Client: The target is a kinase from Microbacteriaceae.

Target sequence: MATFAVVVNGAPASGKTTLSRILRAELDLPLVAKDAVKEALVEAVGAPLPTRDLGGLSQDVVWRVVGMIDGPVLVESFWGTGRDEEFFARGLKVAGVTSGVEIWCEAPLEVLRERFTTRPRHAVHDDANRMPEWEASARTARPISGFPVIRVDTTGPVDTAQLAAELRTMIPTPPDGQQHSA

Starting nanobody: QWQLVESGGGLVQAGGSLRLSCTASGRISSGNPFGWYRQTAGNEREWVAYITGERATYYADSVKGRFTISRDNAKNTVYLQMNSLKPEDTAVYYCAAAKEHYYGSYSPDTMDSWGQGTPVTVSS

A model of the two together, with the target as the first chain:
């Protein structure tokens, strides 16, 4: 059971995917990312799946997988304000997560919009047809977890080694006998 | 949301030391950042020291090497050890806490709760 989570959240195009992958390597923690799960499910099935249903299923899989992990875990997704609070809280309970820290990735809306419209993505995400939903969500999004928050401005370079060092001082030291490998 | 109470200020000769304490009225966690700030008459509050996590500490250049911030979450208390004090360290010292850590920023504008301040006077 993963009792502590580092939650990496932010609007699409906020840099959360890149940051979470770097932190996975620097902290030597498992990472469970919703978009990676979503892509894997589509590839495994080999047929079109309804986008809305697939998003919810993928998030459920994320929390179930987190529940299988012993020790601290990185979880990366976008949880929208006003939309996902109850789903997030249920997910924590399913996974057995009782404490954590939320990394909120942010940048000015114009920067996010430019990134969203120009980035390469797996076709399952259907970015062009989701632009209106993205605009509404990005404008109002804020941290969702109720955990302590670290706000990270991703407009420019981020000193990820120092961020990882800060996170190490927040992640509980396990009792003897708990380990994670690189 | 915290009520913060500073103590330990006073009058000290140049070269001397003081230890400031800041006790919070509620549970604090390692994810809640704390800072020490100081103010002289007619000036804005100036950042002095900042701690997040158990021991991730940061200092203004003017105090680096002389001041040490630390925390004891079991006692809901944050400390500022001030060594090799100089007359220019004379100020009212404030403890502050926040719900969110703005990574890379130590600005007073990011803090949510403030103590009443404790005066420190360093005489030559």
């Amino acid at each position: 059971m993963a009792t502590f989570a580092v939650v990496v959240n932010g609007a699409p195009a906020s840099g959360k995917t890149t940051l979470s992958r770097i932190l996975r390597a620097e902290l030597d923690l498992p990472l469970v990312a919703k978009d990676a799960v979503k892509e894997a499910l589509v590839e495994a099935v080999g047929a079109p799946l309804p986008t809305r249903d697939l998003g919810g299923l993928s998030q459920d899989v994320v929390w179930r997988v987190v529940g299988m992990i012993d020790g601290p875990v990185l979880v990366e997704s976008f949880w929208g304000t006003g939309r996902d609070e109850e789903f997030f809280a249920r997910g924590l309970k399913v996974a057995g997560v009782t404490s954590g820290v939320e990394i909120w990735c942010e940048a000015p809306l114009e920067v996010l919009r430019e990134r969203f419209t120009t980035r390469p993505r797996h076709a399952v995400h259907d970015d062009a047809n989701r632009m209106p939903e993205w605009e509404a969500s990005a404008r109002t999004a804020r941290p969702i977890s109720g955990f302590p928050v670290i706000r990270v401005d991703t407009t420019g370079p981020v000193d990820t080694a120092q961020l990882a060092a800060e996170l190490r001082t927040m992640i509980p030291t396990p009792p003897d006998g708990q380990q994670h490998s690189a | 949301q915290w009520q913060l109470v500073e103590s330990g200020g006073g009058l000290v000769q140049a070269g001397g030391s003081l230890r400031l304490s800041c006790t919070a009225s509620g549970r604090i966690s390692s994810g809640n950042p704390f800072g020490w700030y100081r103010q002289t008459a007619g000036n804005e509050r100036e950042w002095v020291a900042y701690i997040t996590g158990e021991r991730a500490t940061y200092y203004a250049d003017s105090v680096k090497g002389r001041f040490t911030i630390s925390r004891d979450n079991a006692k809901n208390t944050v400390y500022l050890q001030m060594n090799s004090l100089k007359p220019e360290d004379t100020a009212v010292y404030y403890c502050a806490a926040a719900k969110e850590h703005y990574y890379g920023s130590y600005s007073p504008d990011t803090m949510d709760s403030w103590g009443q301040g404790t005066p420190v006077t360093v005489s030559s």

Consultant: Every structure and binding outcome here is a computed prediction, not a measurement.

Client: The first trial is Y103H, in the binder's CDR3. The tyrosine pairs backbones with target R151, rests against V158, Q162, L163 and E166, and hydrogen-bonds to the backbone of D159 and L163.

Consultant: The calculation favors it, so it becomes the incumbent. Histidine keeps the bonds to target R151 and D159 and the packing against Q162 and L163, while binder Y106 gains a hydrogen bond to Q162. A smaller ring may fit this site more easily.

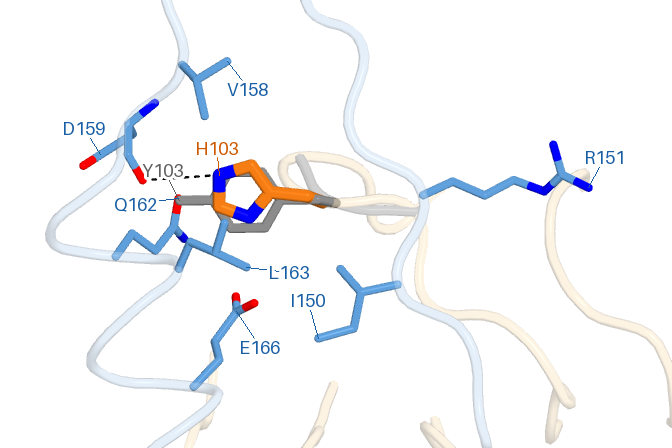
Y103H among target R151, D159, Q162 and L163, with the old side chain gray, the new one orange and target residues blue. The close-ups each come from a single predicted structure, whose polar contacts are dashed; the text goes by what most predictions agree on, which may be fewer bonds.

Client: What about G31A in CDR1? The glycine only grazes target P148 and M170.

Consultant: That is a large predicted loss, with no reliable bound arrangement. Such faint contacts don't explain why a methyl group costs this design so much.

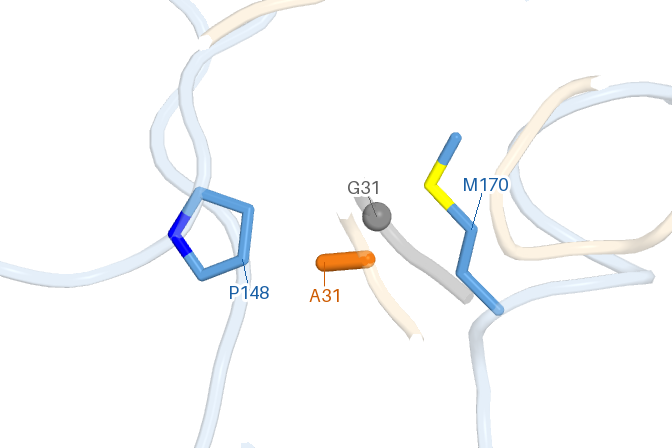
G31A overlaid on the incumbent's pose, near target P148 and M170.

Client: Y102N changes a CDR3 tyrosine that lies against target R151.

Consultant: The modelled interaction gets much weaker, and the binder can't be placed with confidence. Asparagine is probably too short and polar to cover the arginine as the ring does.

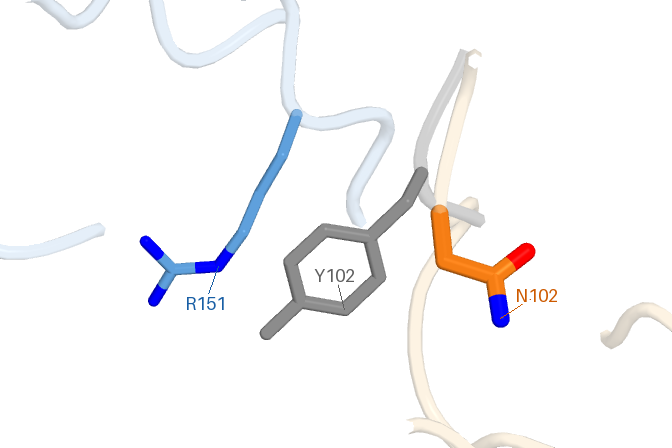
Y102N overlaid on the incumbent's pose, beside target R151.

Client: And A56I in CDR2, where alanine touches E166 on a target helix?

Consultant: It is a poorer predicted binder. Isoleucine reaches target T169 as well as E166, but binder T52 loses its packing on target E166 and M170, and binder E54 loses its backbone pairing with T169. The extra bulk seems to lever the loop off the helix.

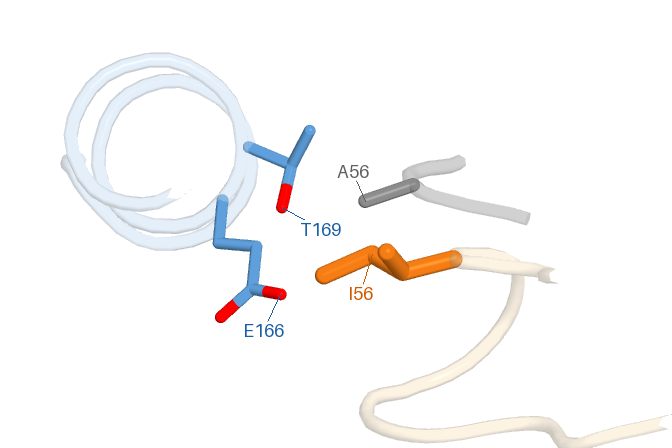
A56I beside target E166 and T169.

Client: In the same loop, G53Y replaces a glycine that brushes target E166, T169 and M170.

Consultant: The calculation strongly disfavors it and yields no convincing complex. There may be no room for a ring, or the loop may need glycine's backbone freedom.

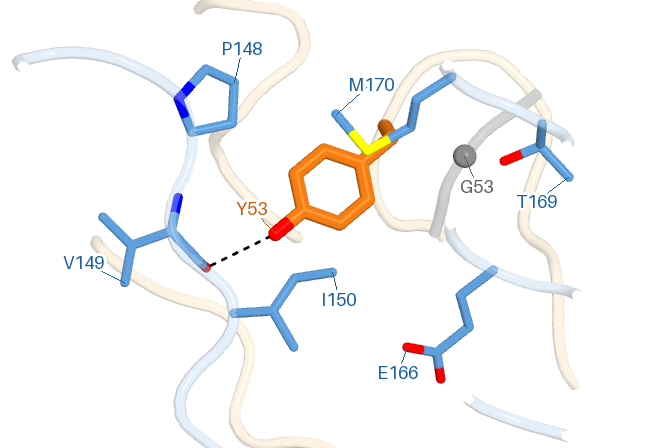
G53Y with target residues including I150, E166, T169 and M170.

Client: How does G31F fare, at the glycine just within reach of target P148 and M170?

Consultant: It makes a far poorer predicted binder, with no dependable placement. The large ring might crowd the target or reshape CDR1.

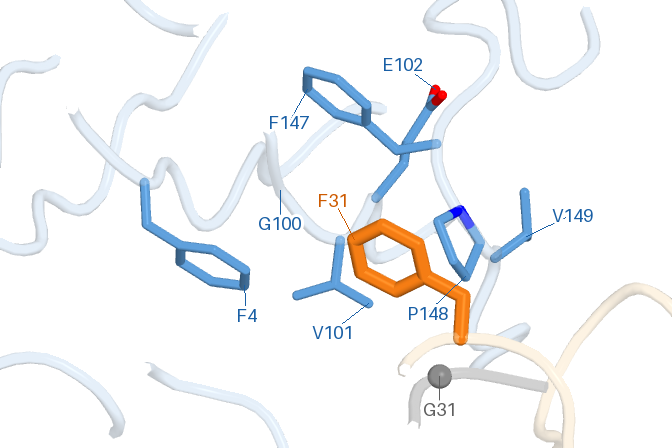
G31F overlaid on the incumbent's pose, near target V101, F147, P148 and V149.

Client: H103A removes the ring that packs against target Q162 and L163, at a residue bonded to the backbone of R151 and D159.

Consultant: The predicted loss is large, and no trustworthy pose emerges. Alanine could still make backbone bonds, so the side chain's filling of this site probably matters. H103 stays.

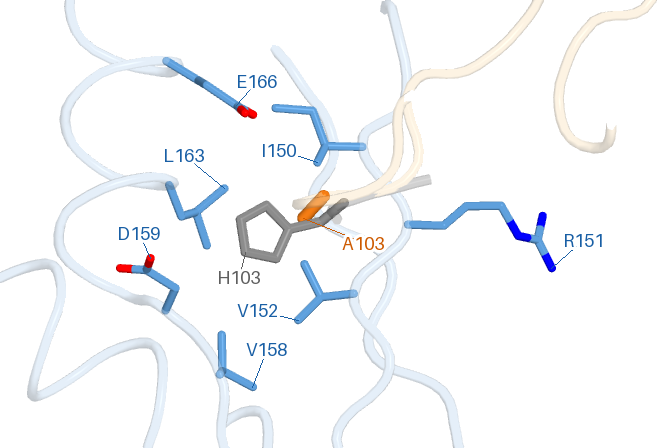
H103A among target R151, V158, D159, L163 and E166.

Client: What does T52V do? This CDR2 threonine sits against target E166 and M170.

Consultant: The modelled interaction gets stronger, and the incumbent now carries Y103H+T52V. Valine keeps the contact with target E166, though not with M170 in this model. No new contact explains the gain, but trading a hydroxyl for a methyl at nearly the same size may suit a partly buried spot.

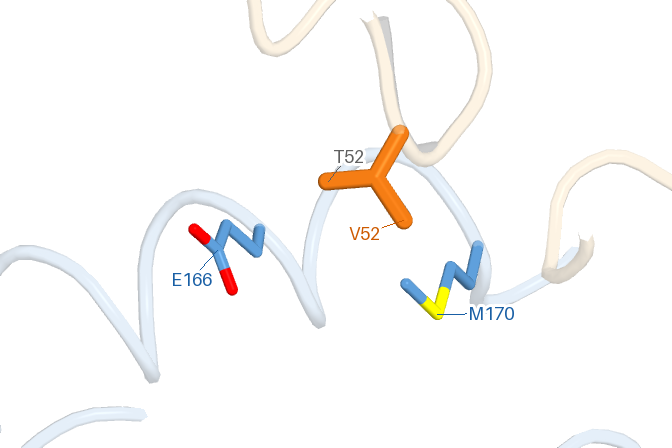
T52V beside target E166 and M170.

Client: Suppose G31A is made on this incumbent, again replacing the glycine that skims target P148 and M170.

Consultant: Predicted binding is essentially unchanged, so glycine stays. Alanine now packs against both target residues, and binder H103 gains a hydrogen bond to target E166, without net benefit. Only T52V separates this from the earlier G31A trial, which suggests that a change's cost can depend on the rest of the binder.

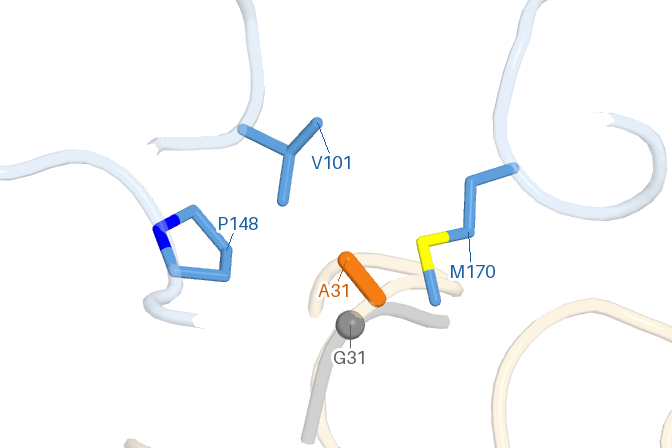
G31A near target V101, P148 and M170.

Client: Then A56H, at the alanine resting on target E166?

Consultant: It is heavily disfavored by the calculation, leaving the binder's position uncertain. Taken with isoleucine, this suggests there is little space between the loop and the target helix.

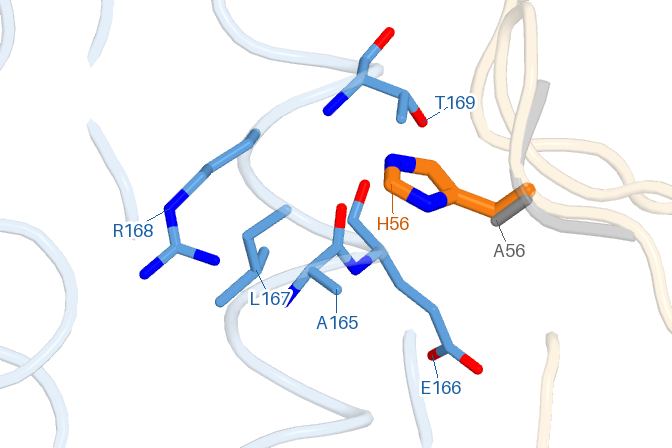
A56H overlaid on the incumbent's pose, along target A165 to T169.

Client: H101A is in CDR3. The histidine pairs backbones with target V149 and R151, packs against I150 and E166, and hydrogen-bonds to E166.

Consultant: The result is a much poorer predicted binder, without a credible docked structure. The side chain probably braces the backbone pairing by bridging the target's strand and helix, a gap alanine can't span.

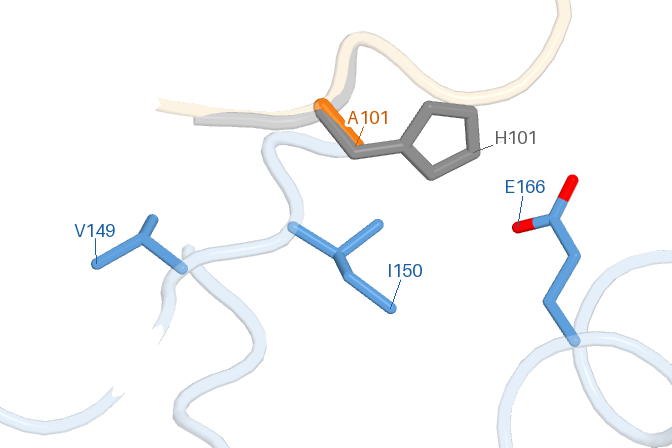
H101A beside target V149, I150 and E166.

Client: What about H103F? That histidine bonds to the backbone of target R151 and D159 and leans on Q162 and L163.

Consultant: This brings a predicted gain and joins T52V in the incumbent. Phenylalanine keeps the backbone pairing with target R151 and packs against V158, D159, Q162, L163 and E166. The hydrogen bond to D159 goes, as does the one from binder Y106 to target Q162. Broad nonpolar packing appears to outweigh those bonds, and the original tyrosine's hydroxyl may be an awkward fit here.

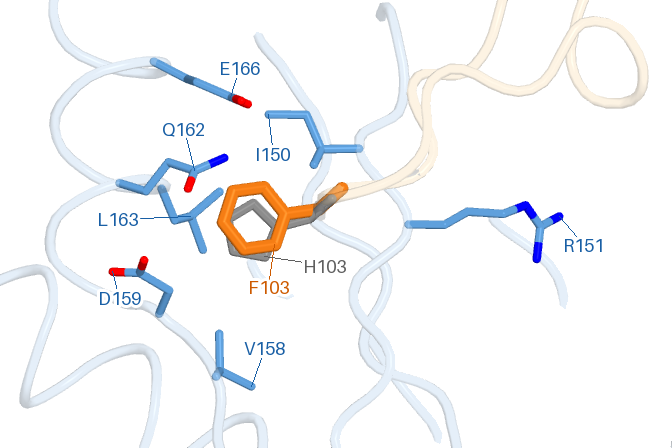
H103F among target R151, V158, D159, Q162, L163 and E166.

Client: Y102M swaps the tyrosine lying on target R151 for methionine.

Consultant: The modelled interaction weakens, so tyrosine is kept. Methionine still touches target R151, but a flexible chain probably matches the arginine's flat, charged end less well than an aromatic face does.

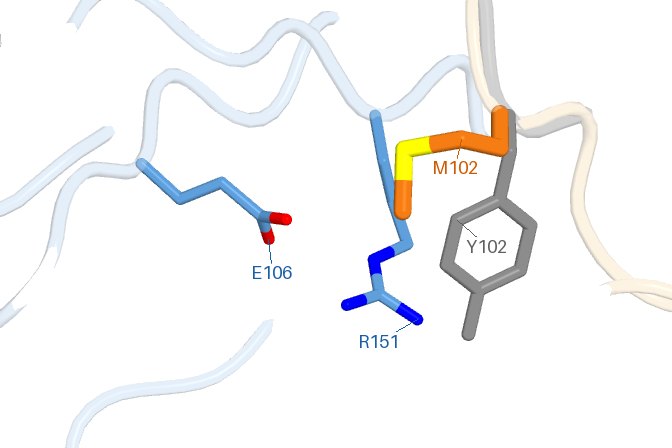
Y102M near target E106 and R151.

Client: And H101I? The histidine has its backbone bonds to target V149 and R151, its packing on I150 and E166, and its hydrogen bond to E166.

Consultant: The calculation disfavors it. Isoleucine preserves the backbone bonds and packs against target I150 and M170, but loses both interactions with E166. Bulk seems enough to hold the pose, yet no substitute for a polar partner to that glutamate.

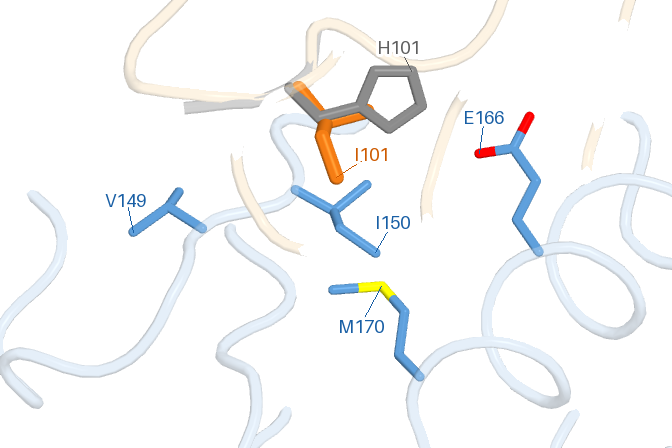
H101I among target V149, I150, E166 and M170.

Client: E100G changes a CDR3 glutamate that touches target V149 and R151 and forms a salt bridge with the arginine.

Consultant: A large predicted loss follows, with no well-defined complex. Glycine gives up both charge and packing and may loosen the loop, and this trial can't separate those effects.

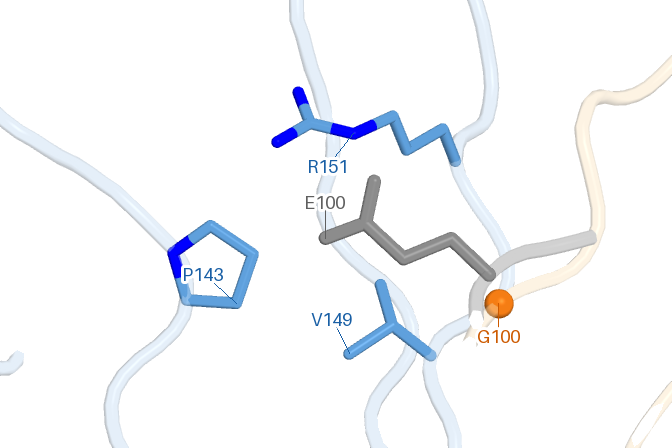
E100G overlaid on the incumbent's pose, near target P143, V149 and R151.

Client: Which design comes out best overall?

Consultant: T52V+Y103F, a far better predicted binder than the start, with a confidently modelled interface in which binder V52 touches target M170 as well as E166.

Final sequence: QWQLVESGGGLVQAGGSLRLSCTASGRISSGNPFGWYRQTAGNEREWVAYIVGERATYYADSVKGRFTISRDNAKNTVYLQMNSLKPEDTAVYYCAAAKEHYFGSYSPDTMDSWGQGTPVTVSS

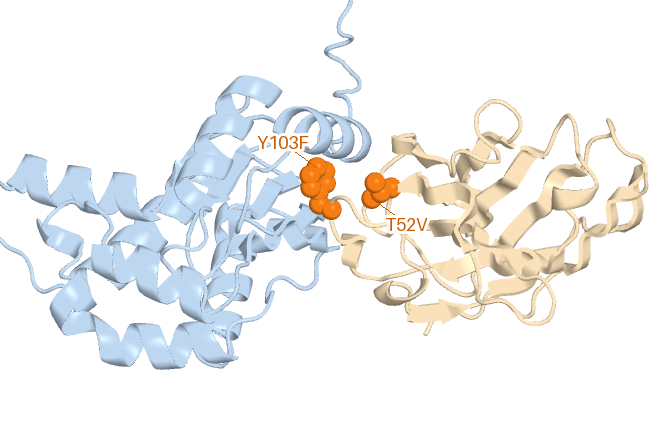
The final complex, with the target pale blue, the binder pale orange and the side chains of T52V+Y103F as orange spheres.

Client: So what does this target want from a binder?

Consultant: The predictions favor a CDR3 that pairs its backbone with the target strand at V149 and R151, supported by well-matched side chains. Binder E100 supplies a negative charge and Y102 an aromatic face, both for target R151. Binder H101 combines packing with a hydrogen bond to target E166. Binder position 103 needs a ring near target V158 and L163, with phenylalanine the best of those tried.

Along the target helix at E166, T169 and M170, the predictions favor a close-fitting CDR2, with valine at 52, glycine at 53 and alanine at 56. They disfavor bulk at binder positions 31, 53 and 56, and cutting any side chain from 100 to 103 down to a small one.